# Tuning a minibinder against a Bothrops brazili phospholipase A2 homolog

The target is basic phospholipase A2 homolog 2 from Bothrops brazili.

Target sequence: SLFELGKMILQETGKNPAKSYGAYGCYCGVLGRGKPKDATDRCCYVHKCCYKKLTGCDNKKDRYSYSWKDKTIVCGENNPCLKELCECDKAVAICLRENLNTYNKKYRYHLKPLCKKADAC

Starting binder: SEQDFNEMDFEIWMDYQNTMEALQRAGAPLEDYEQALADYRRALDENAGKKQAWYKKTGGKPSKQ

The predicted pose of the binder on its target:
């Protein structure tokens, strides 16, 4: 769910997830269309594409288990969809951490309808 | 607790996602999206202010001020 995703982002980046990433660029947070603004936004683009492969679970509402072991997200298991959901969320949290060096506050509260055409994954 | 304020941020984030999706389905004008984003930002700022006040009352230190 959004709670696990946010917790993972906090654990990996040390940043407040809703503030730093809840409305970032064209792909982080809600909706998604257009060309990603930067590396951080591309993390979220890939994450949206990862979610599109899920069948049988709700990425916003369905809870799953994971643990924080040796400063590493370790997905627990549940059904196959929830395992995949956890891996999607783990991947974006790591990607966001890896790209903190180019995070740009000007995209933090981006008006997503200004992003151009929707892209296919 | 601090966890309660973090959970409120996630509720605010969830509400924002739902609002933006509804605006998209309705074909809403740009100004509605601007208002939703402004409301989101304001809600996060208000929760951060409440968390700060809670820290002052309980003797905890804010993480960033």
């Amino acid at each position: 769910s959004l709670f696990e995703l946010g917790k993972m982002i906090l654990q990996e980046t040390g940043k407040n997830p809703a503030k730093s990433y809840g409305a970032y660029g064209c792909y982080c947070g809600v909706l998604g269309r257009g060309k990603p603004k930067d590396a951080t936004d591309r993390c979220c683009y890939v994450h949206k594409c990862c979610y599109k492969k899920l069948t049988g679970c709700d990425n916003k509402k369905d809870r799953y288990s994971y643990s924080w072991k040796d400063k590493t997200i370790v997905c627990g298991e549940n059904n196959p969809c929830l395992k995949e959901l956890c891996e999607c969320d783990k991947a974006v949290a790591i990607c966001l951490r890896e790209n903190l060096n180019t995070y740009n506050k000007k995209y933090r509260y981006h008006l997503k309808p200004l992003c151009k055409k929707a892209d296919a994954c | 607790s601090e966890q309660d304020f973090n959970e409120m941020d996630f509720e605010i984030w969830m509400d924002y996602q739902n609002t933006m999706e509804a605006l998209q389905r309705a074909g809403a004008p740009l100004e509605d999206y601007e208002q939703a984003l402004a409301d989101y930002r304001r809600a996060l700022d208000e929760n951060a202010g409440k968390k700060q006040a809670w820290y002052k009352k309980t003797g905890g230190k804010p993480s960033k001020q």

All structures and outcomes here are computational predictions, and none has been checked by experiment.

## The first helix and the target's N-terminal region

Trial 1 combines F10Y, Q17V and Y33V and is predicted to be neutral, so the starting design remains the incumbent. Binder position 10 keeps target F3 but trades G6 and P17 for L2. The valines preserve contacts with target V30 and P113, although position 17 no longer reaches target K60.

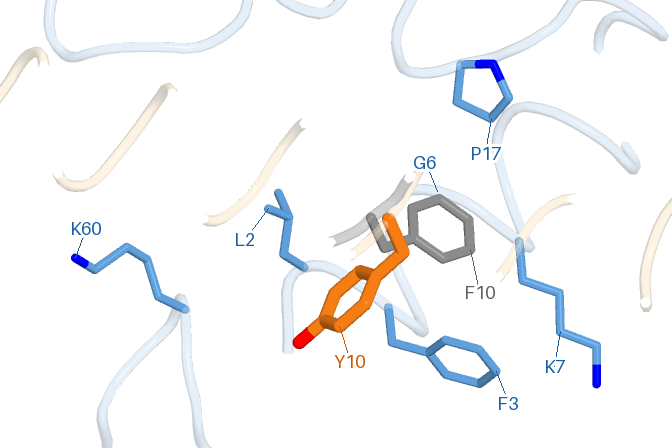
F10Y, with the old side chain gray, the new one orange and target residues, including L2, F3, G6 and P17, blue. In every panel, a dashed line is a polar contact in that particular model; some don't hold up in repeat predictions, and the text doesn't count them.

Trial 2, with F10Y, E21L and Y40F, comes out level in silico. This time binder Y10 hydrogen-bonds to the backbone of target K7. Binder L21 swaps the salt bridge with target K60 for packing against V30, while binder F40 keeps its ring contacts but lacks the hydroxyl that bonded to target A18's backbone. Gains and losses may cancel.

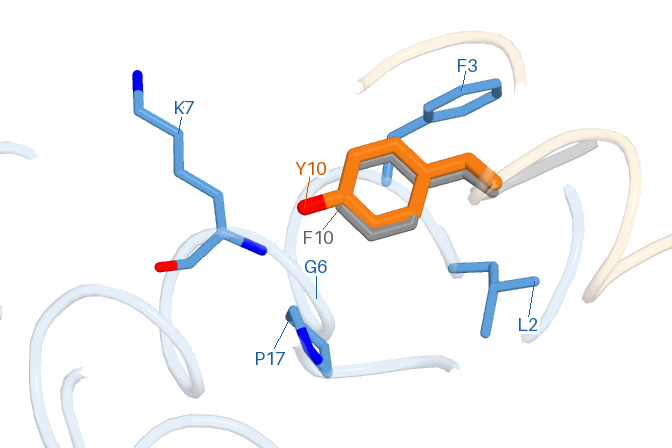
F10Y beside target F3, G6 and K7.

Trial 3 makes W13E, E34I and R41I, with no predicted change. Binder E13 still touches target L2 and A18 but gives up P17 and G22, and the isoleucines maintain contact with target L111 and Y109. The contacts do not clearly explain why losing the large indole is tolerated.

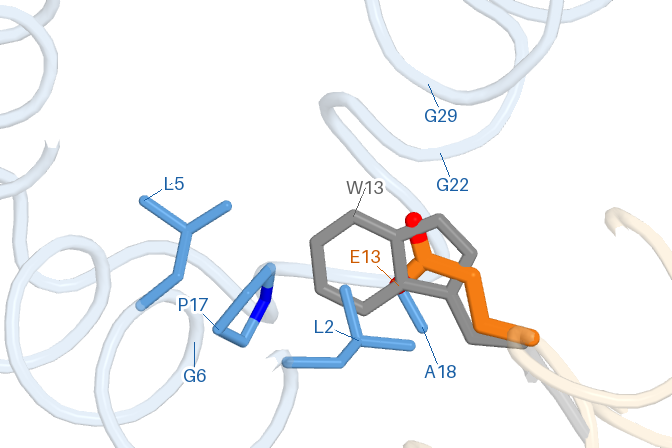
W13E among target L2, P17, A18 and G22.

In trial 4, D9V alone is predicted to be neutral. The hydrogen bond to target N16 disappears, and valine only grazes N16 and A18, suggesting that this bond is dispensable.

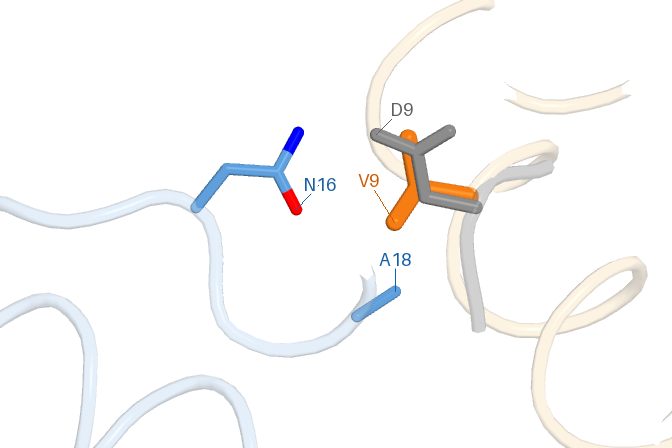
D9V next to target N16 and A18.

## Between target L2 and the V30 loop

Trial 5, Q17I, outperforms the incumbent in silico and replaces it. Glutamine lay against target V30 and K60, whereas isoleucine spans L2 and V30, plausibly a good fit for a compact, branched hydrocarbon. Binder W13 and Y16 also pick up target G29 and A23, respectively, so the benefit may partly reflect how the helix settles.

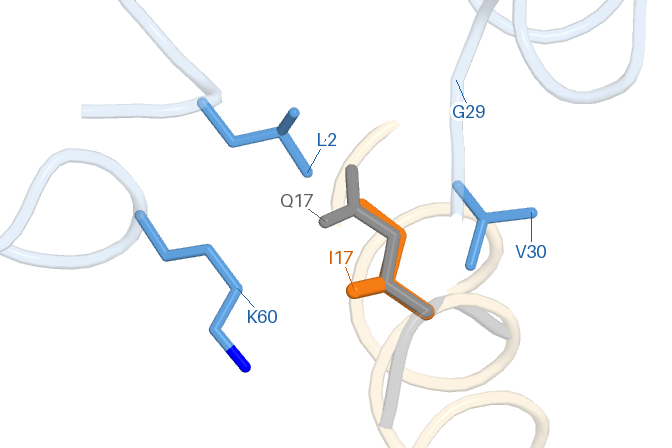
Q17I with target L2, V30 and K60.

Trial 6 brings W13V, L30V and R41W, a large predicted loss. The binder can no longer be placed reliably, so there are no new contacts to interpret. Previously, binder W13 lay among target L2, P17, A18, G22 and G29, while binder L30 and R41 met the target's C-terminal region. Disturbing both areas together may be too much, but no single mutation can be blamed.

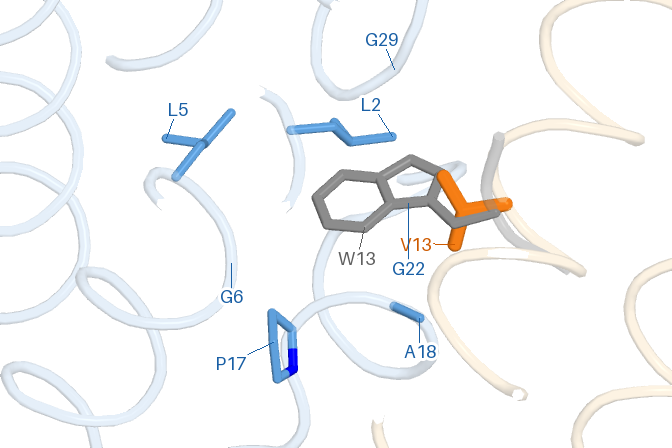
W13V with target L2, P17, A18, G22 and G29.

Trial 7 introduces F10I, I17D and Q65N, and the set is predicted to be beneficial, becoming the incumbent. Binder position 10 shifts from target G6 and P17 to L2 while retaining F3, which binder E7, E11 and M14 now also touch. Binder D17 keeps only target V30, and position 65 still has no lasting contact. Closer packing around the target's F3 ring could explain the gain, although the mutations are not tested separately.

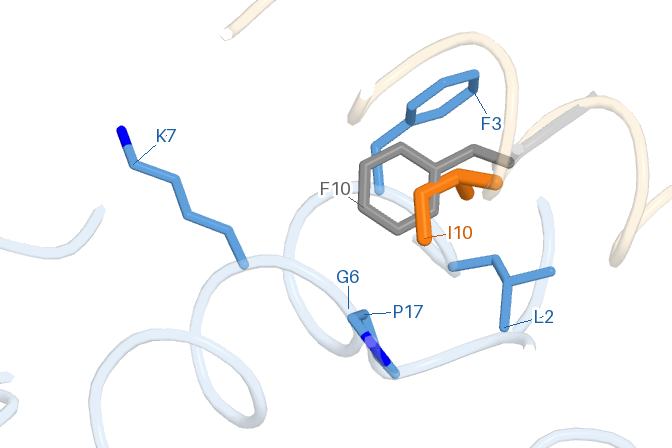
F10I near target L2, F3, G6 and P17.

## The second helix and the target's C-terminal region

With M20V, L37A and Y40T, trial 8 underperforms badly in silico. Binder V20 retains target V30 and L31, but binder A37 hardly reaches target Y109 and L111. Threonine at 40 loses everything tyrosine supplied: packing against target A18, G22 and Y109, plus the backbone hydrogen bond. The salt bridge to target K60 also goes. Since trial 2 tolerates losing both polar links, missing bulk on the second helix is the likelier cause.

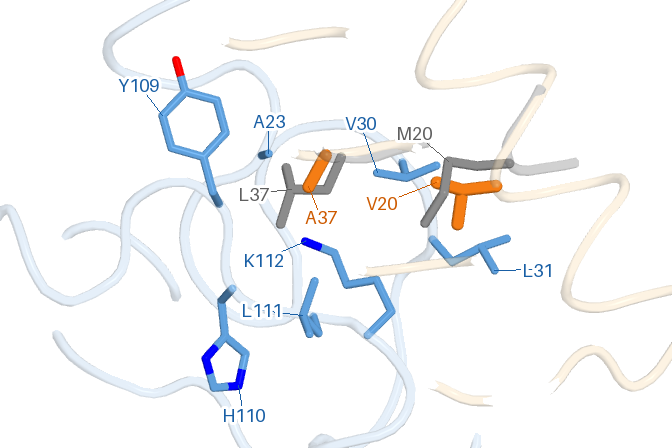
M20V and L37A with target V30, L31, Y109 and L111.

Trial 9 changes only L37F, which is predicted to be strongly deleterious. Leucine touched both target Y109 and L111, but phenylalanine keeps just Y109. Binder L30 and E34 also lose target P113 and L111, respectively. The rigid ring probably unseats this helix, so shape seems to matter as well as hydrophobicity.

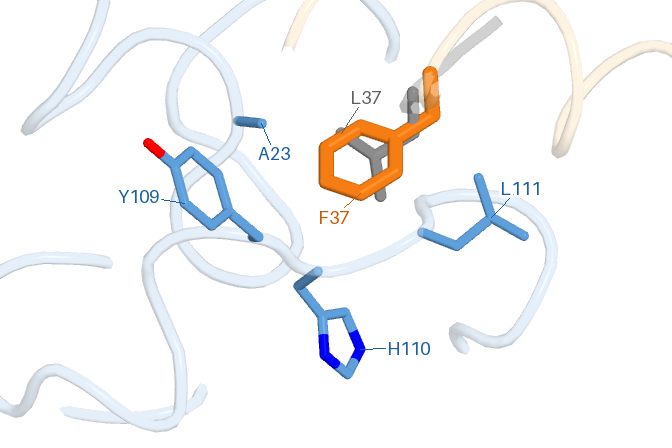
L37F beside target Y109 and L111.

## Along the first helix, from target F3 to L31

Trial 10 (D17N, E34K and K56A) ties with the incumbent in silico. Binder N17 still meets target V30, binder K34 still meets target L111, and position 56 stays off the interface. The tolerated charge reversal suggests that position 34 packs through the methylene groups common to glutamate and lysine.

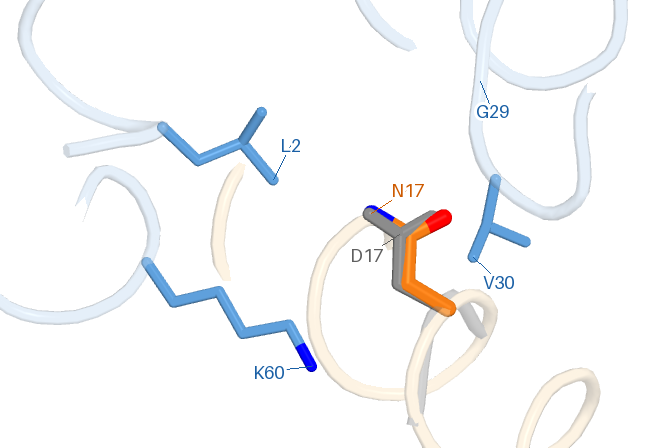
D17N near target V30 and K60.

Q24F, the sole mutation in trial 11, is predicted to be neutral. Phenylalanine rests against target L31 just as glutamine did, so extra hydrophobic surface apparently adds little here.

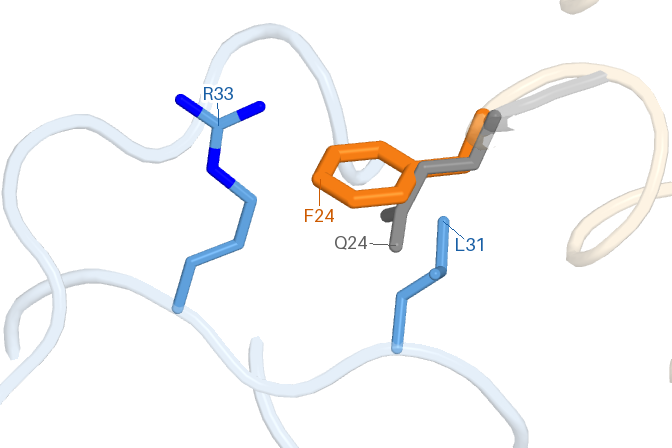
Q24F with target L31 and R33.

Trial 12 combines M14Q, M20L and Q24K for a slight predicted gain, and all three pass into the incumbent. Binder Q14 only brushes target L2 and F3, where methionine packed. Binder L20 keeps target V30 and L31, and binder K24 keeps target L31. Leucine may suit that aliphatic patch, but the contacts do not account for the improvement.

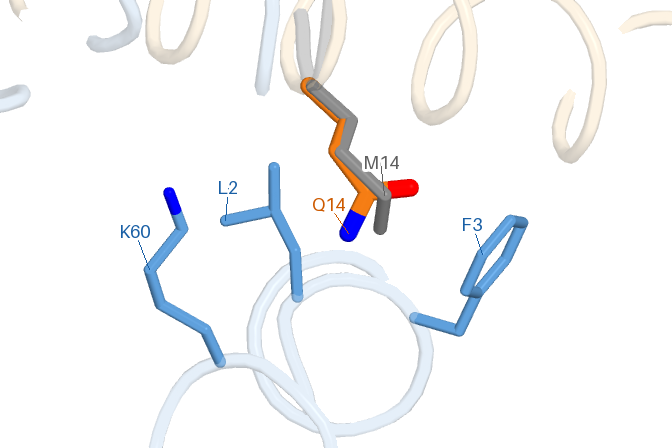
M14Q beside target L2, F3 and K60.

Trial 13 applies Q14S, D17N and E34K and yields neither a predicted gain nor a loss. Position 14 stays marginal, skimming target L2, while the other two keep target V30 and L111. Binder K24 comes close to the like-charged target R33 without an evident net penalty.

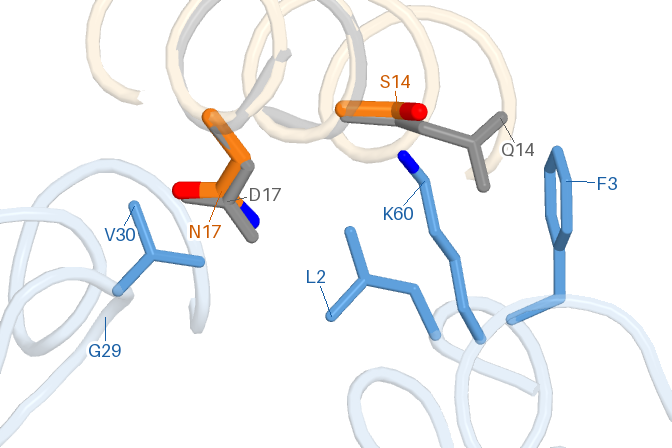
D17N and Q14S with target L2, F3, V30 and K60.

In trial 14, D9Q, D17F and R41V together produce a large predicted loss. Binder Q9 keeps the hydrogen bond to target N16, adds one to A18's backbone and packs against P17 and A18. Binder F17 reaches target K60 as well as V30, and binder V41 retains target Y109. However, binder Y40 loses its packing against target A18 and Y109, which may outweigh the added contacts.

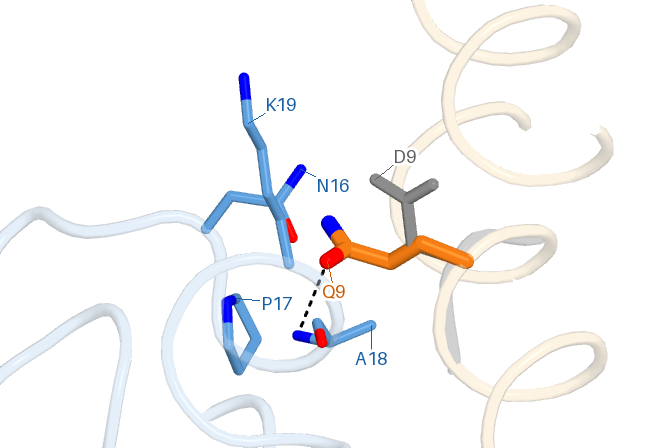
D9Q alongside target N16, P17 and A18.

Trial 15, carrying D4E, N6F and D17N, is predicted to be neutral. Where asparagine merely grazed target L10, binder F6 covers target G6, K7, L10 and P17. Position 4 remains unengaged, and position 17 stays on target V30. A wider footprint does not necessarily improve the prediction.

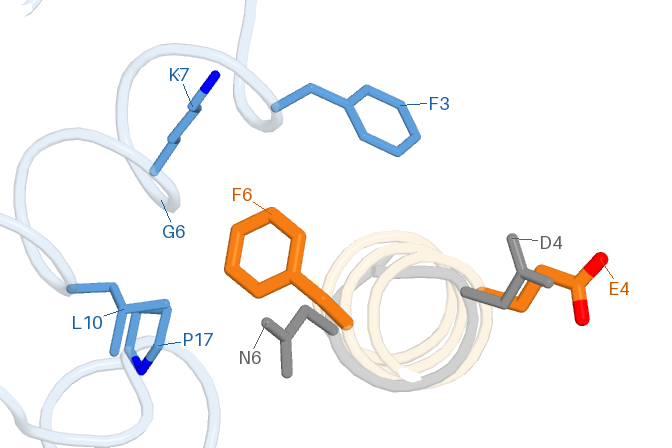
N6F and D4E with target G6, K7, L10 and P17.

Trial 16 makes D17H, L20M and K24L and underperforms the incumbent in silico. Binder H17 adds target K60, binder M20 trades target V30 for K112, and position 24 stays on target L31. As in trial 14, a ring at 17 coincides with binder Y40 losing its packing against target A18. That hints at a shifted pose, though both trials include other mutations.

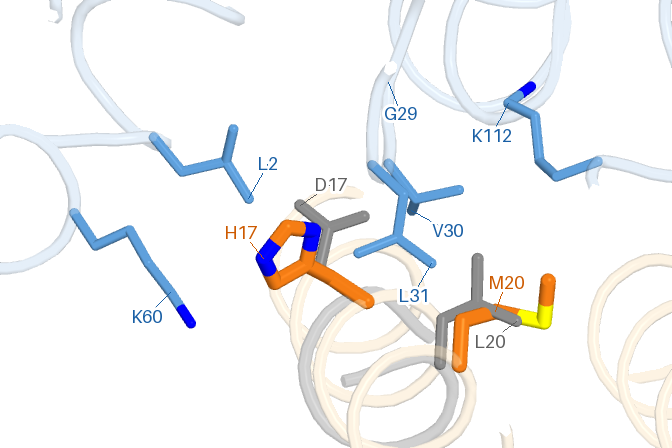
D17H and L20M among target V30, L31, K60 and K112.

## The interface as a whole

The best design is the incumbent from trial 12, which far outperforms the start in silico. Relative to that start, it carries F10I, M14Q, Q17D, M20L, Q24K and Q65N.

Final binder: SEQDFNEMDIEIWQDYDNTLEALKRAGAPLEDYEQALADYRRALDENAGKKQAWYKKTGGKPSKN

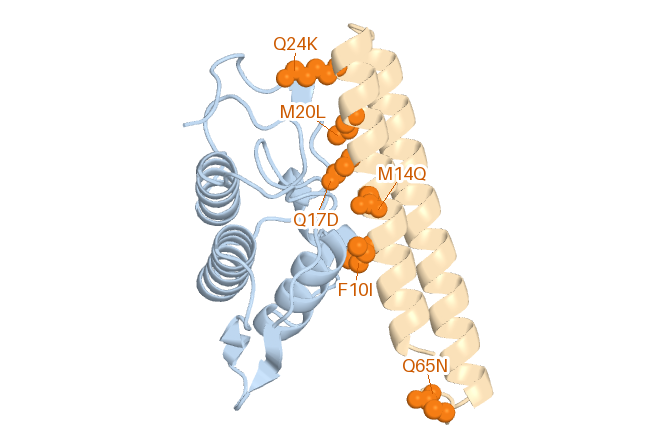
The final complex, with the target pale blue, the binder pale orange and side chains that differ from the start as orange spheres.

On the binder's first helix, the predictions favor aliphatic side chains at 10, against target L2 and F3, and at 20, against target V30 and L31. Binder W13 packs broadly between them, although glutamate is tolerated there in one combination. Position 17 contacts target V30 with either isoleucine or a small polar residue, while rings there appear only in deleterious combinations. Positions 14, 24 and 34 are permissive, and the polar links from binder D9 and E21 look replaceable.

On the second helix, the predictions favor leucine at 37, against target Y109 and L111, and an aromatic ring at 40, against target G22 and Y109, with binder L30 retained near target P113 and L114. They argue against phenylalanine at 37, against shrinking 20, 37 and 40 together, and against adding contacts elsewhere at the expense of this helix's packing.